# An antibody against the Phage Tail Collar Domain

A methionine sits on a helix of the Phage Tail Collar Domain from Azospirillaceae, and both chains of the starting antibody Fv close around it. All structures and outcomes here are computed, and none has been measured.

Target: MSDSFIGETRYIAGTVIPEGWLKCDGAILPVKKYEALFMVIGWKYGGTPGSGENTTFALPNLMQTPEARSGMTPIIAYRGMFPQQR

Starting antibody: VH: EVQLVESGPALVKPTQTLTLTCSFSGFSLSTDLESVSWIRQPPGKALEWLALILYYESQDYITYSSSLKTRLTISKDTSKSQVVLTMTNMDPVDTATYYCARERFLLLDGISYIDLWGRGTLVTVSS VL: QPVLTQPPSASGTPGQRVTISCSGSSSNFRFYSISWYQQVPGTAPKLLIYGNNKRPSGVPDRFSGSKSATSASLAISGLQSEDEADYYCAAGDPNILLGTVFGGGTKLTVL

The two are predicted to dock like this:
């Protein structure tokens, strides 16, 4: 996991979420707690913009994909290296 | 005071690579959420945003306009307080005034804006 | 691709109130704040409005901004001859985090 990029998504066969990752279940998260992830994904998947410390964003919801329905767990990294565009 | 000044060639031939330097003072790209962006404006035409470099938690975020990303590279030299933009394969349609600017981000409010602009430098692409 | 659409021109006489619109074509427009820039011919742009309706220090209160889910407006009350300039709106790019897009600009003529 030390080689992951913030915002990187993958499927894992187990149900235990690795440290530094979150389940891609569409959860609404506070920007204050997950600033680096927000800088990578923004409001692409929803949230509540522009209200100070109450500003939130959404994780992708990948629970309806064929992989997730087959029993895999979709996860997204909130710690790691910042991705570079290009 | 906070200042940004663009420097680079006034004339570039088609196919050459343009290198522009933004020299800034009064802020540092080693402070979280400080950023420098590049914008261009062809004569008599609209502003076009090109690229940004932003510092956060010991790393740099770099973004490019989608239409030009294959031709652009932005980098910084924190010790010299400079940002460098390169643009490959210049064409006469790239003739424009090029600005560097400070862009501000208020993440908790979801606000971004450009608060300070350099004076601009005209780059003409001609044989 | 997000597009910010502005009328290419606007006009008014001294003392009047003029508005300049900026409309977005993306459903994500409601998430991003709008900024406005004034550019006097031959000079660099300067910030007039950020965060949809906030004025930086030194901008007269006759400049104001507003925003809805699909459009934004810059209003100039008490129009003066020195307000003759180009005006640009800008917003975050919904496809590129930390990216910016500008509107096409509006040339304001003071008659």
């Amino acid at each position: 996991m030390s080689d992951s990029f913030i915002g990187e998504t993958r499927y894992i066969a187990g149900t235990v979420i690795p440290e530094g990752w979150l389940k891609c279940d569409g959860a609404i998260l506070p920007v204050k707690k997950y600033e680096a992830l927000f800088m990578v994904i923004g409001w692409k998947y929803g949230g509540t913009p522009g209200s100070g410390e109450n500003t939130t964003f959404a994780l992708p919801n990948l629970m309806q994909t064929p992989e997730a329905r087959s029993g895999m767990t979709p996860i997204i990294a909130y710690r790691g290296m910042f991705p570079q565009q290009r | 005071e906070v200042q940004l000044v663009e420097s680079g060639p006034a004339l570039v031939k088609p196919t050459q690579t343009l290198t522009l330097t933004c020299s800034f003072s009064g802020f540092s790209l080693s402070t979280d959420l400080e950023s420098v962006s590049w914008i261009r404006q062809p004569p008599g035409k609209a502003l076009e945003w090109l690229a940004l470099i932003l510092y956060y938690e010991s790393q740099d975020y770099i973004t490019y306009s989608s239409s030009l990303k294959t031709r652009l590279t932005i980098s910084k030299d924190t010790s010299k307080s400079q940002v460098v933009l390169t643009m490959t394969n210049m064409d006469p349609v790239d003739t424009a005034t090029y600005y560097c600017a400070r862009e501000r981000f208020l993440l908790l409010d979801g606000i971004s804006y450009i608060d300070l602009w350099g004076r601009g430098t005209l780059v003409t692409v001609s044989s | 691709q997000p597009v910010l659409t502005q009328p290419p021109s606007a006009s008014g006489t001294p003392g009047q109130r003029v508005t300049i619109s900026c409309s977005g074509s993306s459903s994500n427009f409601r998430f991003y704040s709008i900024s406005w820039y004034q550019q006097v011919p031959g000079t660099a742009p300067k910030l007039l409005i950020y965060g949809n309706n906030k004025r930086p220090s030194g901008v007269p209160d006759r400049f104001s901004g507003s925003k809805s889910a699909t459009s934004a407006s810059l209003a100039i009350s008490g129009l003066q001859s020195e307000d003759e300039a180009d005006y640009y709106c800008a917003a975050g790019d919904p496809n590129i985090l930390l990216g910016t897009v500008f509107g096409g600009g509006t040339k304001l003529t003071v008659l």

Numbering is sequential along each chain. The methionine is target Met39, flanked by Glu35, Phe38 and Val40, with Trp43, Gly52 and Phe82 on nearby loops. Each candidate is built from and compared with the reference, the best design so far.

## The heavy-chain loops

In which direction does heavy-chain Leu108 to Phe push binding?

Prediction: Sharply downward. In CDR-H3, Leu108 rests against target Lys32 and Gly52, while its backbone hydrogen-bonds to Gly52 and Thr55. Phe yields no reliable model of the complex. A rigid ring may not fit where the backbones come so close.

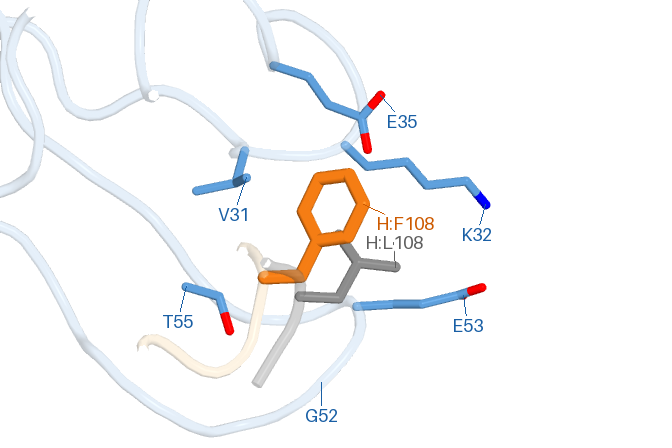
Heavy-chain Leu108 to Phe, laid onto the reference pose near target Lys32, Gly52 and Thr55, with the old side chain gray, the new one orange and target residues blue. Each close-up shows one of several predicted models, with close polar atoms joined by dashes; a bond that most other predictions lack is treated as absent in the text.

Does the heavy-chain Leu33 to Phe candidate hold the target more tightly?

Prediction: Seemingly not; its grip loosens greatly. Leu33, in CDR-H1, leans on target Met39. With Phe the antibody has no dependable placement, perhaps because the ring crowds the methionine.

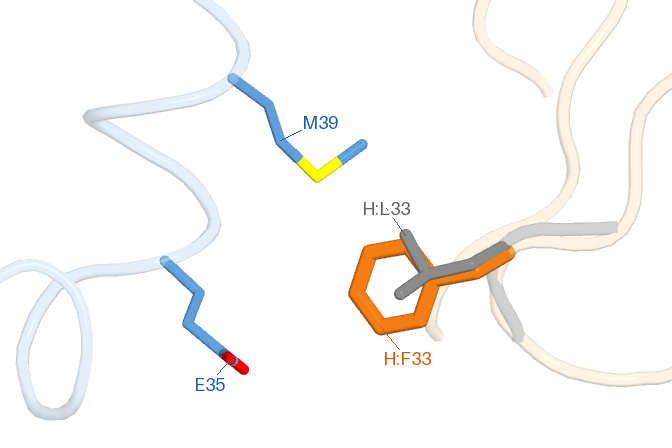
Heavy-chain Leu33 to Phe, laid onto the reference pose beside target Glu35 and Met39.

Should we expect heavy-chain Tyr56 to Met to leave binding intact, or change it?

Prediction: Change it, much for the worse. This CDR-H2 tyrosine hydrogen-bonds to target Glu35 and lies against Glu35, Met39 and Phe82. Met offers neither the hydroxyl nor the flat ring, which may be why no convincing complex emerges.

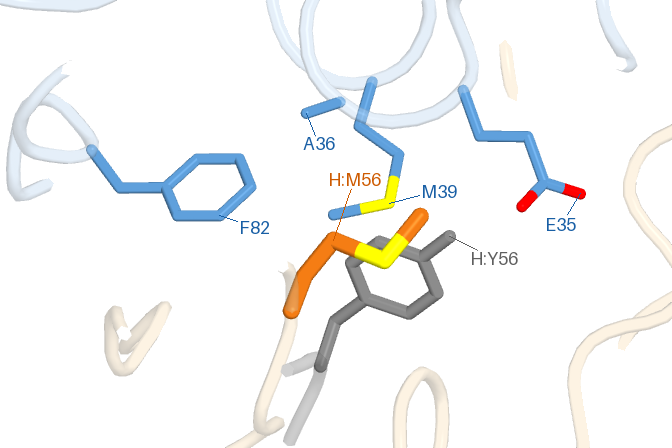
Heavy-chain Tyr56 to Met, with target Glu35, Ala36, Met39 and Phe82.

## Around target Trp43 and the helix

Weaker or stronger: the binder with light-chain Tyr32 to Ala?

Prediction: Far weaker. Tyr32, in CDR-L1, covers part of target Trp43. Ala leaves the binding mode unresolved, plausibly because a methyl group can neither reach the tryptophan nor support the loop as the ring does.

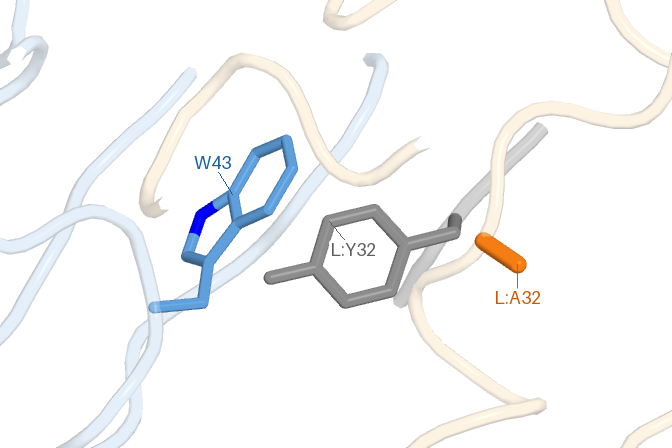
Light-chain Tyr32 to Ala, laid onto the reference pose next to target Trp43.

Which way does light-chain Ile96 to Lys move binding?

Prediction: Steeply down. Ile96, in CDR-L3, only grazes target Gln85, yet Lys leaves no trustworthy pose. So faint a contact explains little, though a charge may be unwelcome near target Met39.

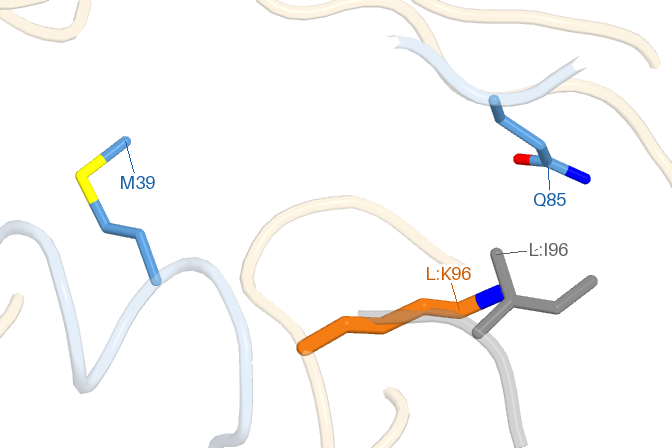
Light-chain Ile96 to Lys, laid onto the reference pose near target Met39 and Gln85.

Does heavy-chain Leu107 to Glu tighten the hold?

Prediction: Apparently not; it slackens severely. Leu107, in CDR-H3, nestles against target Phe38 and Met39. The Glu candidate cannot be placed with confidence. Burying a carboxylate against these nonpolar side chains is probably costly.

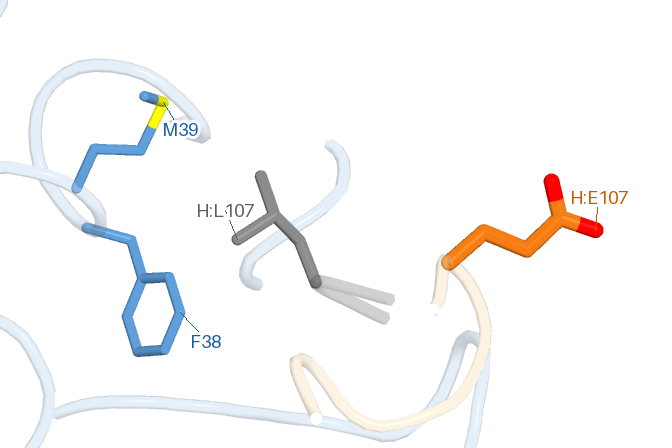
Heavy-chain Leu107 to Glu, laid onto the reference pose at target Phe38 and Met39.

Do light-chain Phe31 to Tyr, Asp93 to His and Ile96 to Val together leave binding intact, or change it?

Prediction: Change it, for the better. Tyr31 keeps the phenylalanine's contacts with target Trp43 and Pro49. His93 lies against Trp43, where Asp had no lasting contact. Val96 meets target Met39 and forms a backbone-to-backbone hydrogen bond with it, whereas Ile only skimmed Gln85.

Nearby, light-chain Pro94 gains target Phe38 and Trp43, and light-chain Asn95 hydrogen-bonds to the backbone of target Val40. Heavy-chain Glu57 loses an unfavorable approach to target Glu35. In exchange, light-chain Tyr32 leaves target Trp43 and heavy-chain Gln59 leaves target Phe82. CDR-L3 seems to settle more closely, but no single mutation can take the credit. All three enter the reference.

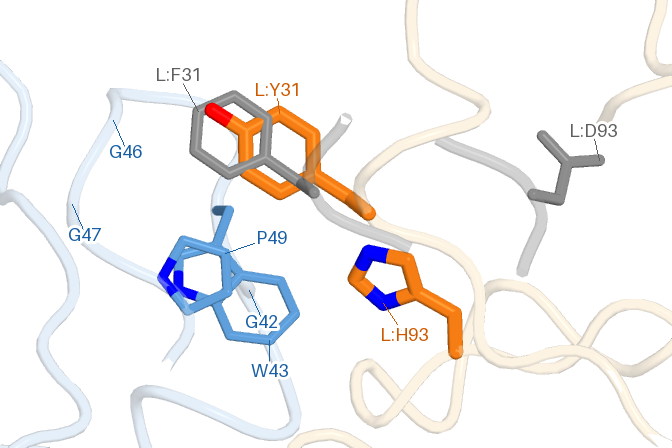
Light-chain Phe31 to Tyr and Asp93 to His, with target Gly42, Trp43 and Pro49.

## The CDR3 loops

Weaker or stronger: the binder with heavy-chain Gly110 to Lys?

Prediction: Much weaker. Gly110 just brushes target Trp43, and with Lys the model finds no settled arrangement. CDR-H3 may need glycine's backbone freedom here, or lack room for a long side chain.

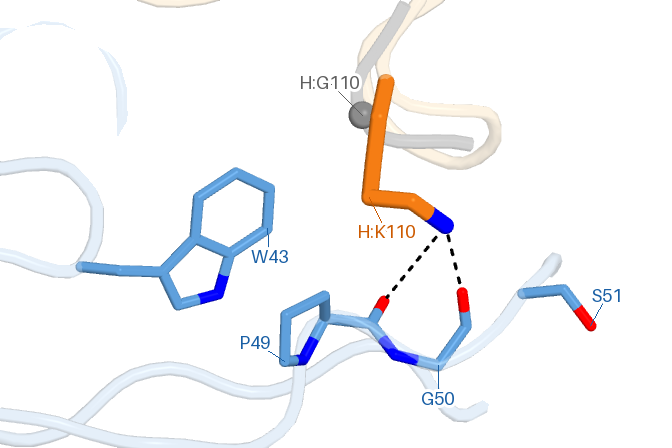
Heavy-chain Gly110 to Lys, near target Trp43, Pro49, Gly50 and Ser51.

In which direction does light-chain Leu97 to Ser push binding?

Prediction: Upward. In the reference, Leu97 presses on target Val40 and Phe82, whereas Ser makes only glancing contact with Met39, Val40 and Gln85. The heavy chain takes up the vacated surface: its Tyr56 and Gln59 gain Phe82, and its Tyr61 gains Val40. The smaller side chain may let CDR-H2 sit closer. Ser97 joins the reference.

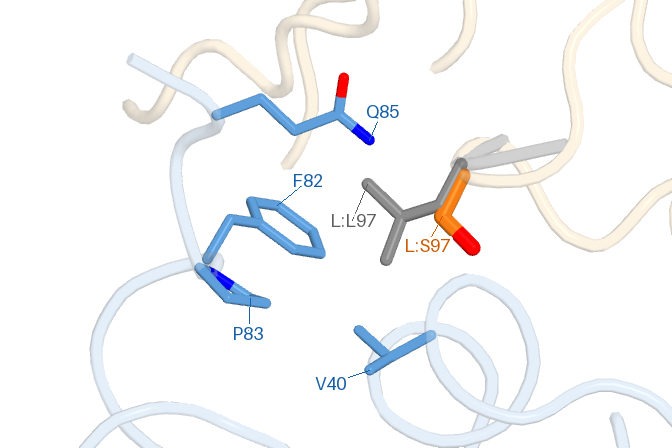
Light-chain Leu97 to Ser, with target Val40, Phe82, Pro83 and Gln85.

Does the heavy-chain Leu107 to Phe candidate hold on more tightly?

Prediction: Seemingly not; its grip loosens. Leu107 now lies against target Glu35 and Met39, while Phe trades Glu35 for Phe38. Heavy-chain Tyr56 gains Glu35, and heavy-chain Ile62 gains a backbone hydrogen bond to target Gln84. However, heavy-chain Leu33 loses Met39 and heavy-chain Tyr61 loses target Val40. The ring suits the nonpolar surface but may displace its neighbors.

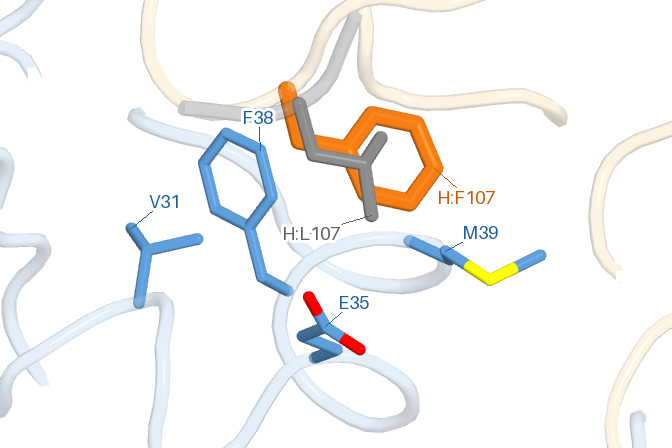
Heavy-chain Leu107 to Phe, with target Val31, Glu35, Phe38 and Met39.

Should we expect heavy-chain Ser112 to Val to change binding?

Prediction: Yes, for the better. Neither side chain keeps steady contact with the target. Elsewhere, heavy-chain Leu54 gains target Met39, heavy-chain Tyr56 packs against target Glu35, and the backbone of heavy-chain Ile62 hydrogen-bonds to target Gln84. The effect appears indirect, possibly because branched valine steadies CDR-H3. Val112 is carried into the reference.

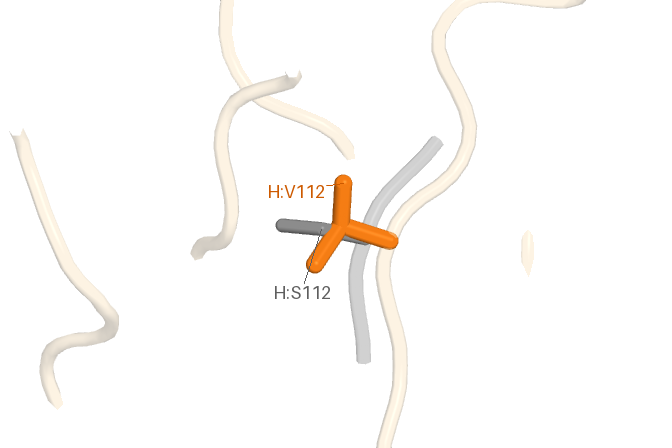
Heavy-chain Ser112 to Val, with no target residue close enough to draw.

## The rim around target Met39 and Trp43

Weaker or stronger: the binder with heavy-chain Leu33 to Tyr, light-chain His93 to Tyr and light-chain Ser97 to Ile?

Prediction: Weaker by a wide margin. Tyr33 keeps target Met39 and adds a hydrogen bond to Glu35. Tyr93, like His, touches target Trp43. Ile97 goes beyond serine's light touch, pressing on target Val40, Phe82 and Gln85, with a backbone hydrogen bond to Gln85.

Despite further gains elsewhere, heavy-chain Leu54 loses target Met39, and heavy-chain Tyr56 no longer packs against target Glu35 or Phe82. The added bulk may push CDR-H2 away, echoing the earlier candidates at heavy-chain 33 and light-chain 97, but the three effects cannot be separated.

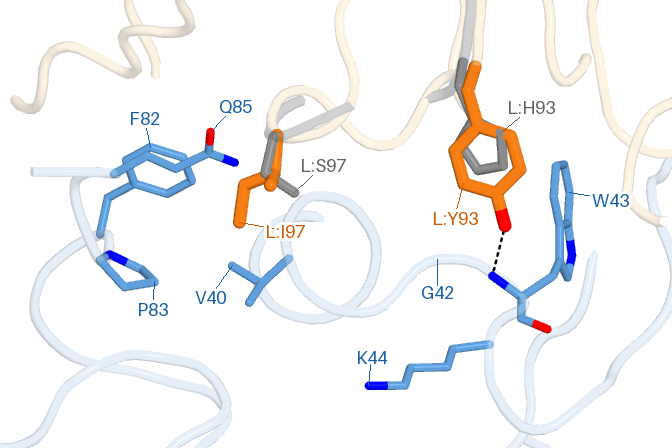
Light-chain Ser97 to Ile and His93 to Tyr, with target Val40, Trp43, Phe82 and Gln85.

Where do heavy-chain Tyr56 to Pro, Asp60 to Asn and Leu107 to Ser take binding?

Prediction: Far downward. In the reference, Tyr56 hydrogen-bonds to target Glu35 and also covers Ala36, Met39 and Phe82. The Asp60 backbone bonds to target Gln84, and Leu107 contacts Glu35 and Met39. No credible complex remains. Losing two large side chains around Met39 is a likely cause, though no mutation is isolated.

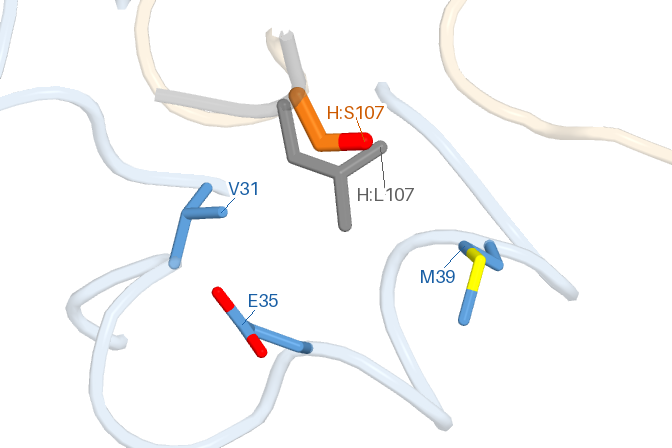
Heavy-chain Leu107 to Ser, laid onto the reference pose near target Val31, Glu35 and Met39.

Does light-chain Tyr31 to Ile give a firmer hold?

Prediction: It seems not; the hold weakens. Tyr31 spans target Trp43 and Pro49, while Ile scarcely reaches Trp43 and loses Pro49. Both Phe and Tyr make these contacts, suggesting that a flat ring matters more than hydrophobicity alone.

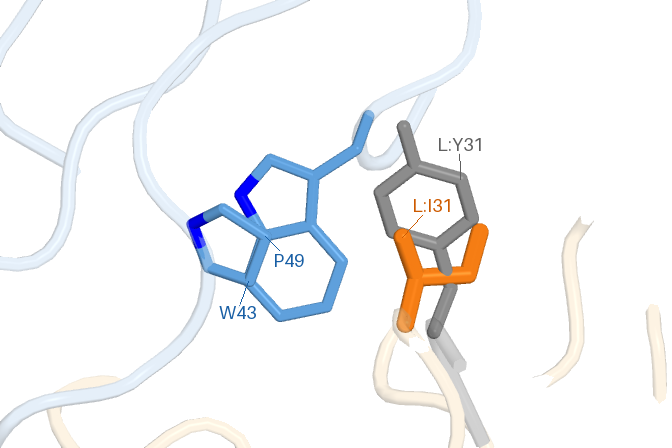
Light-chain Tyr31 to Ile, with target Trp43 and Pro49.

Will heavy-chain Leu107 to Ala leave binding intact, or change it?

Prediction: Change it, greatly for the worse. Ala gives up leucine's packing against target Glu35 and Met39 and only skims Val31, Glu35 and Phe38. Light-chain Asn95 gains target Val40, but heavy-chain Leu54, heavy-chain Tyr61 and light-chain His93 lose target Met39, Val40 and Trp43, respectively. A gap here probably loosens the surrounding interface.

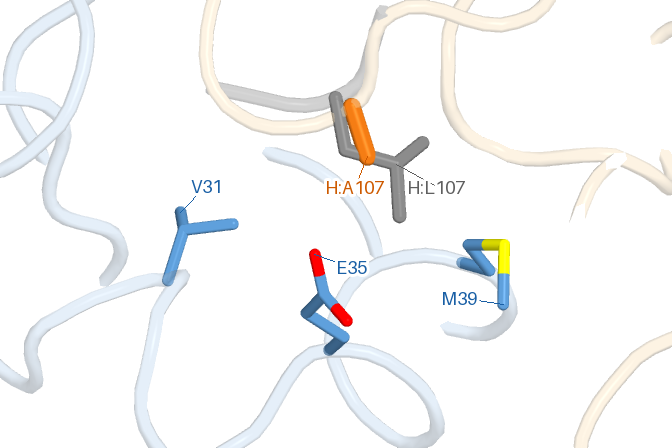
Heavy-chain Leu107 to Ala, with target Val31, Glu35 and Met39.

## The whole interface

The best design carries heavy-chain Ser112 to Val and light-chain Phe31 to Tyr, Asp93 to His, Ile96 to Val and Leu97 to Ser. It is predicted to bind far better than the starting antibody, with a confidently modelled interface.

Final antibody: VH: EVQLVESGPALVKPTQTLTLTCSFSGFSLSTDLESVSWIRQPPGKALEWLALILYYESQDYITYSSSLKTRLTISKDTSKSQVVLTMTNMDPVDTATYYCARERFLLLDGIVYIDLWGRGTLVTVSS VL: QPVLTQPPSASGTPGQRVTISCSGSSSNFRYYSISWYQQVPGTAPKLLIYGNNKRPSGVPDRFSGSKSATSASLAISGLQSEDEADYYCAAGHPNVSLGTVFGGGTKLTVL

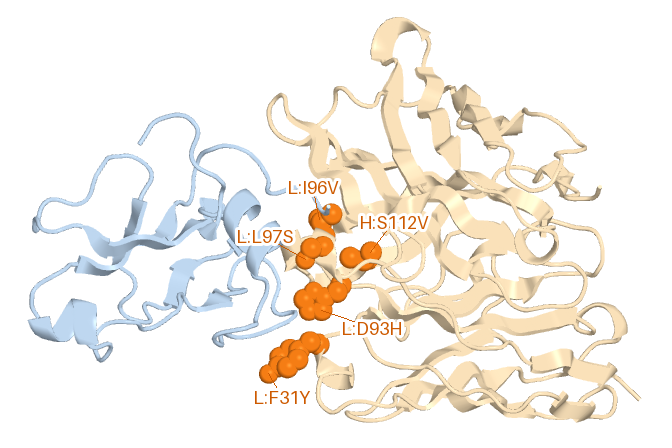
The final complex, with the target pale blue, the antibody pale orange and side chains that differ from the start as orange spheres.

The predictions favor a close-fitting nonpolar ring around target Met39, built from heavy-chain Leu33, Leu54, Tyr56, Tyr61 and Leu107 and light-chain Val96. Leucine outperforms every alternative tried at heavy-chain 33, 107 and 108, the last of which lies against target Val31, Lys32 and Gly52. Heavy-chain 56 favors tyrosine, which combines packing with a hydrogen bond to target Glu35.

At target Trp43 and Pro49, the models favor an aromatic ring at light-chain 31, with light-chain His93 and Pro94 also meeting the tryptophan. Light-chain 97 does best with small serine, apparently leaving target Val40 and Phe82 to CDR-H2, and heavy-chain 112 prefers valine to serine. Hydrogen bonds from the backbones of heavy-chain Asp60, Ile62 and Tyr64 to target Gln84 and Gln85 line the edge.

The predictions argue against Phe in place of heavy-chain Leu33, Leu107 or Leu108, against charges at heavy-chain 107 and 110 or light-chain 96, and against trimming heavy-chain Leu107 or, at least in the starting design, light-chain Tyr32 to Ala.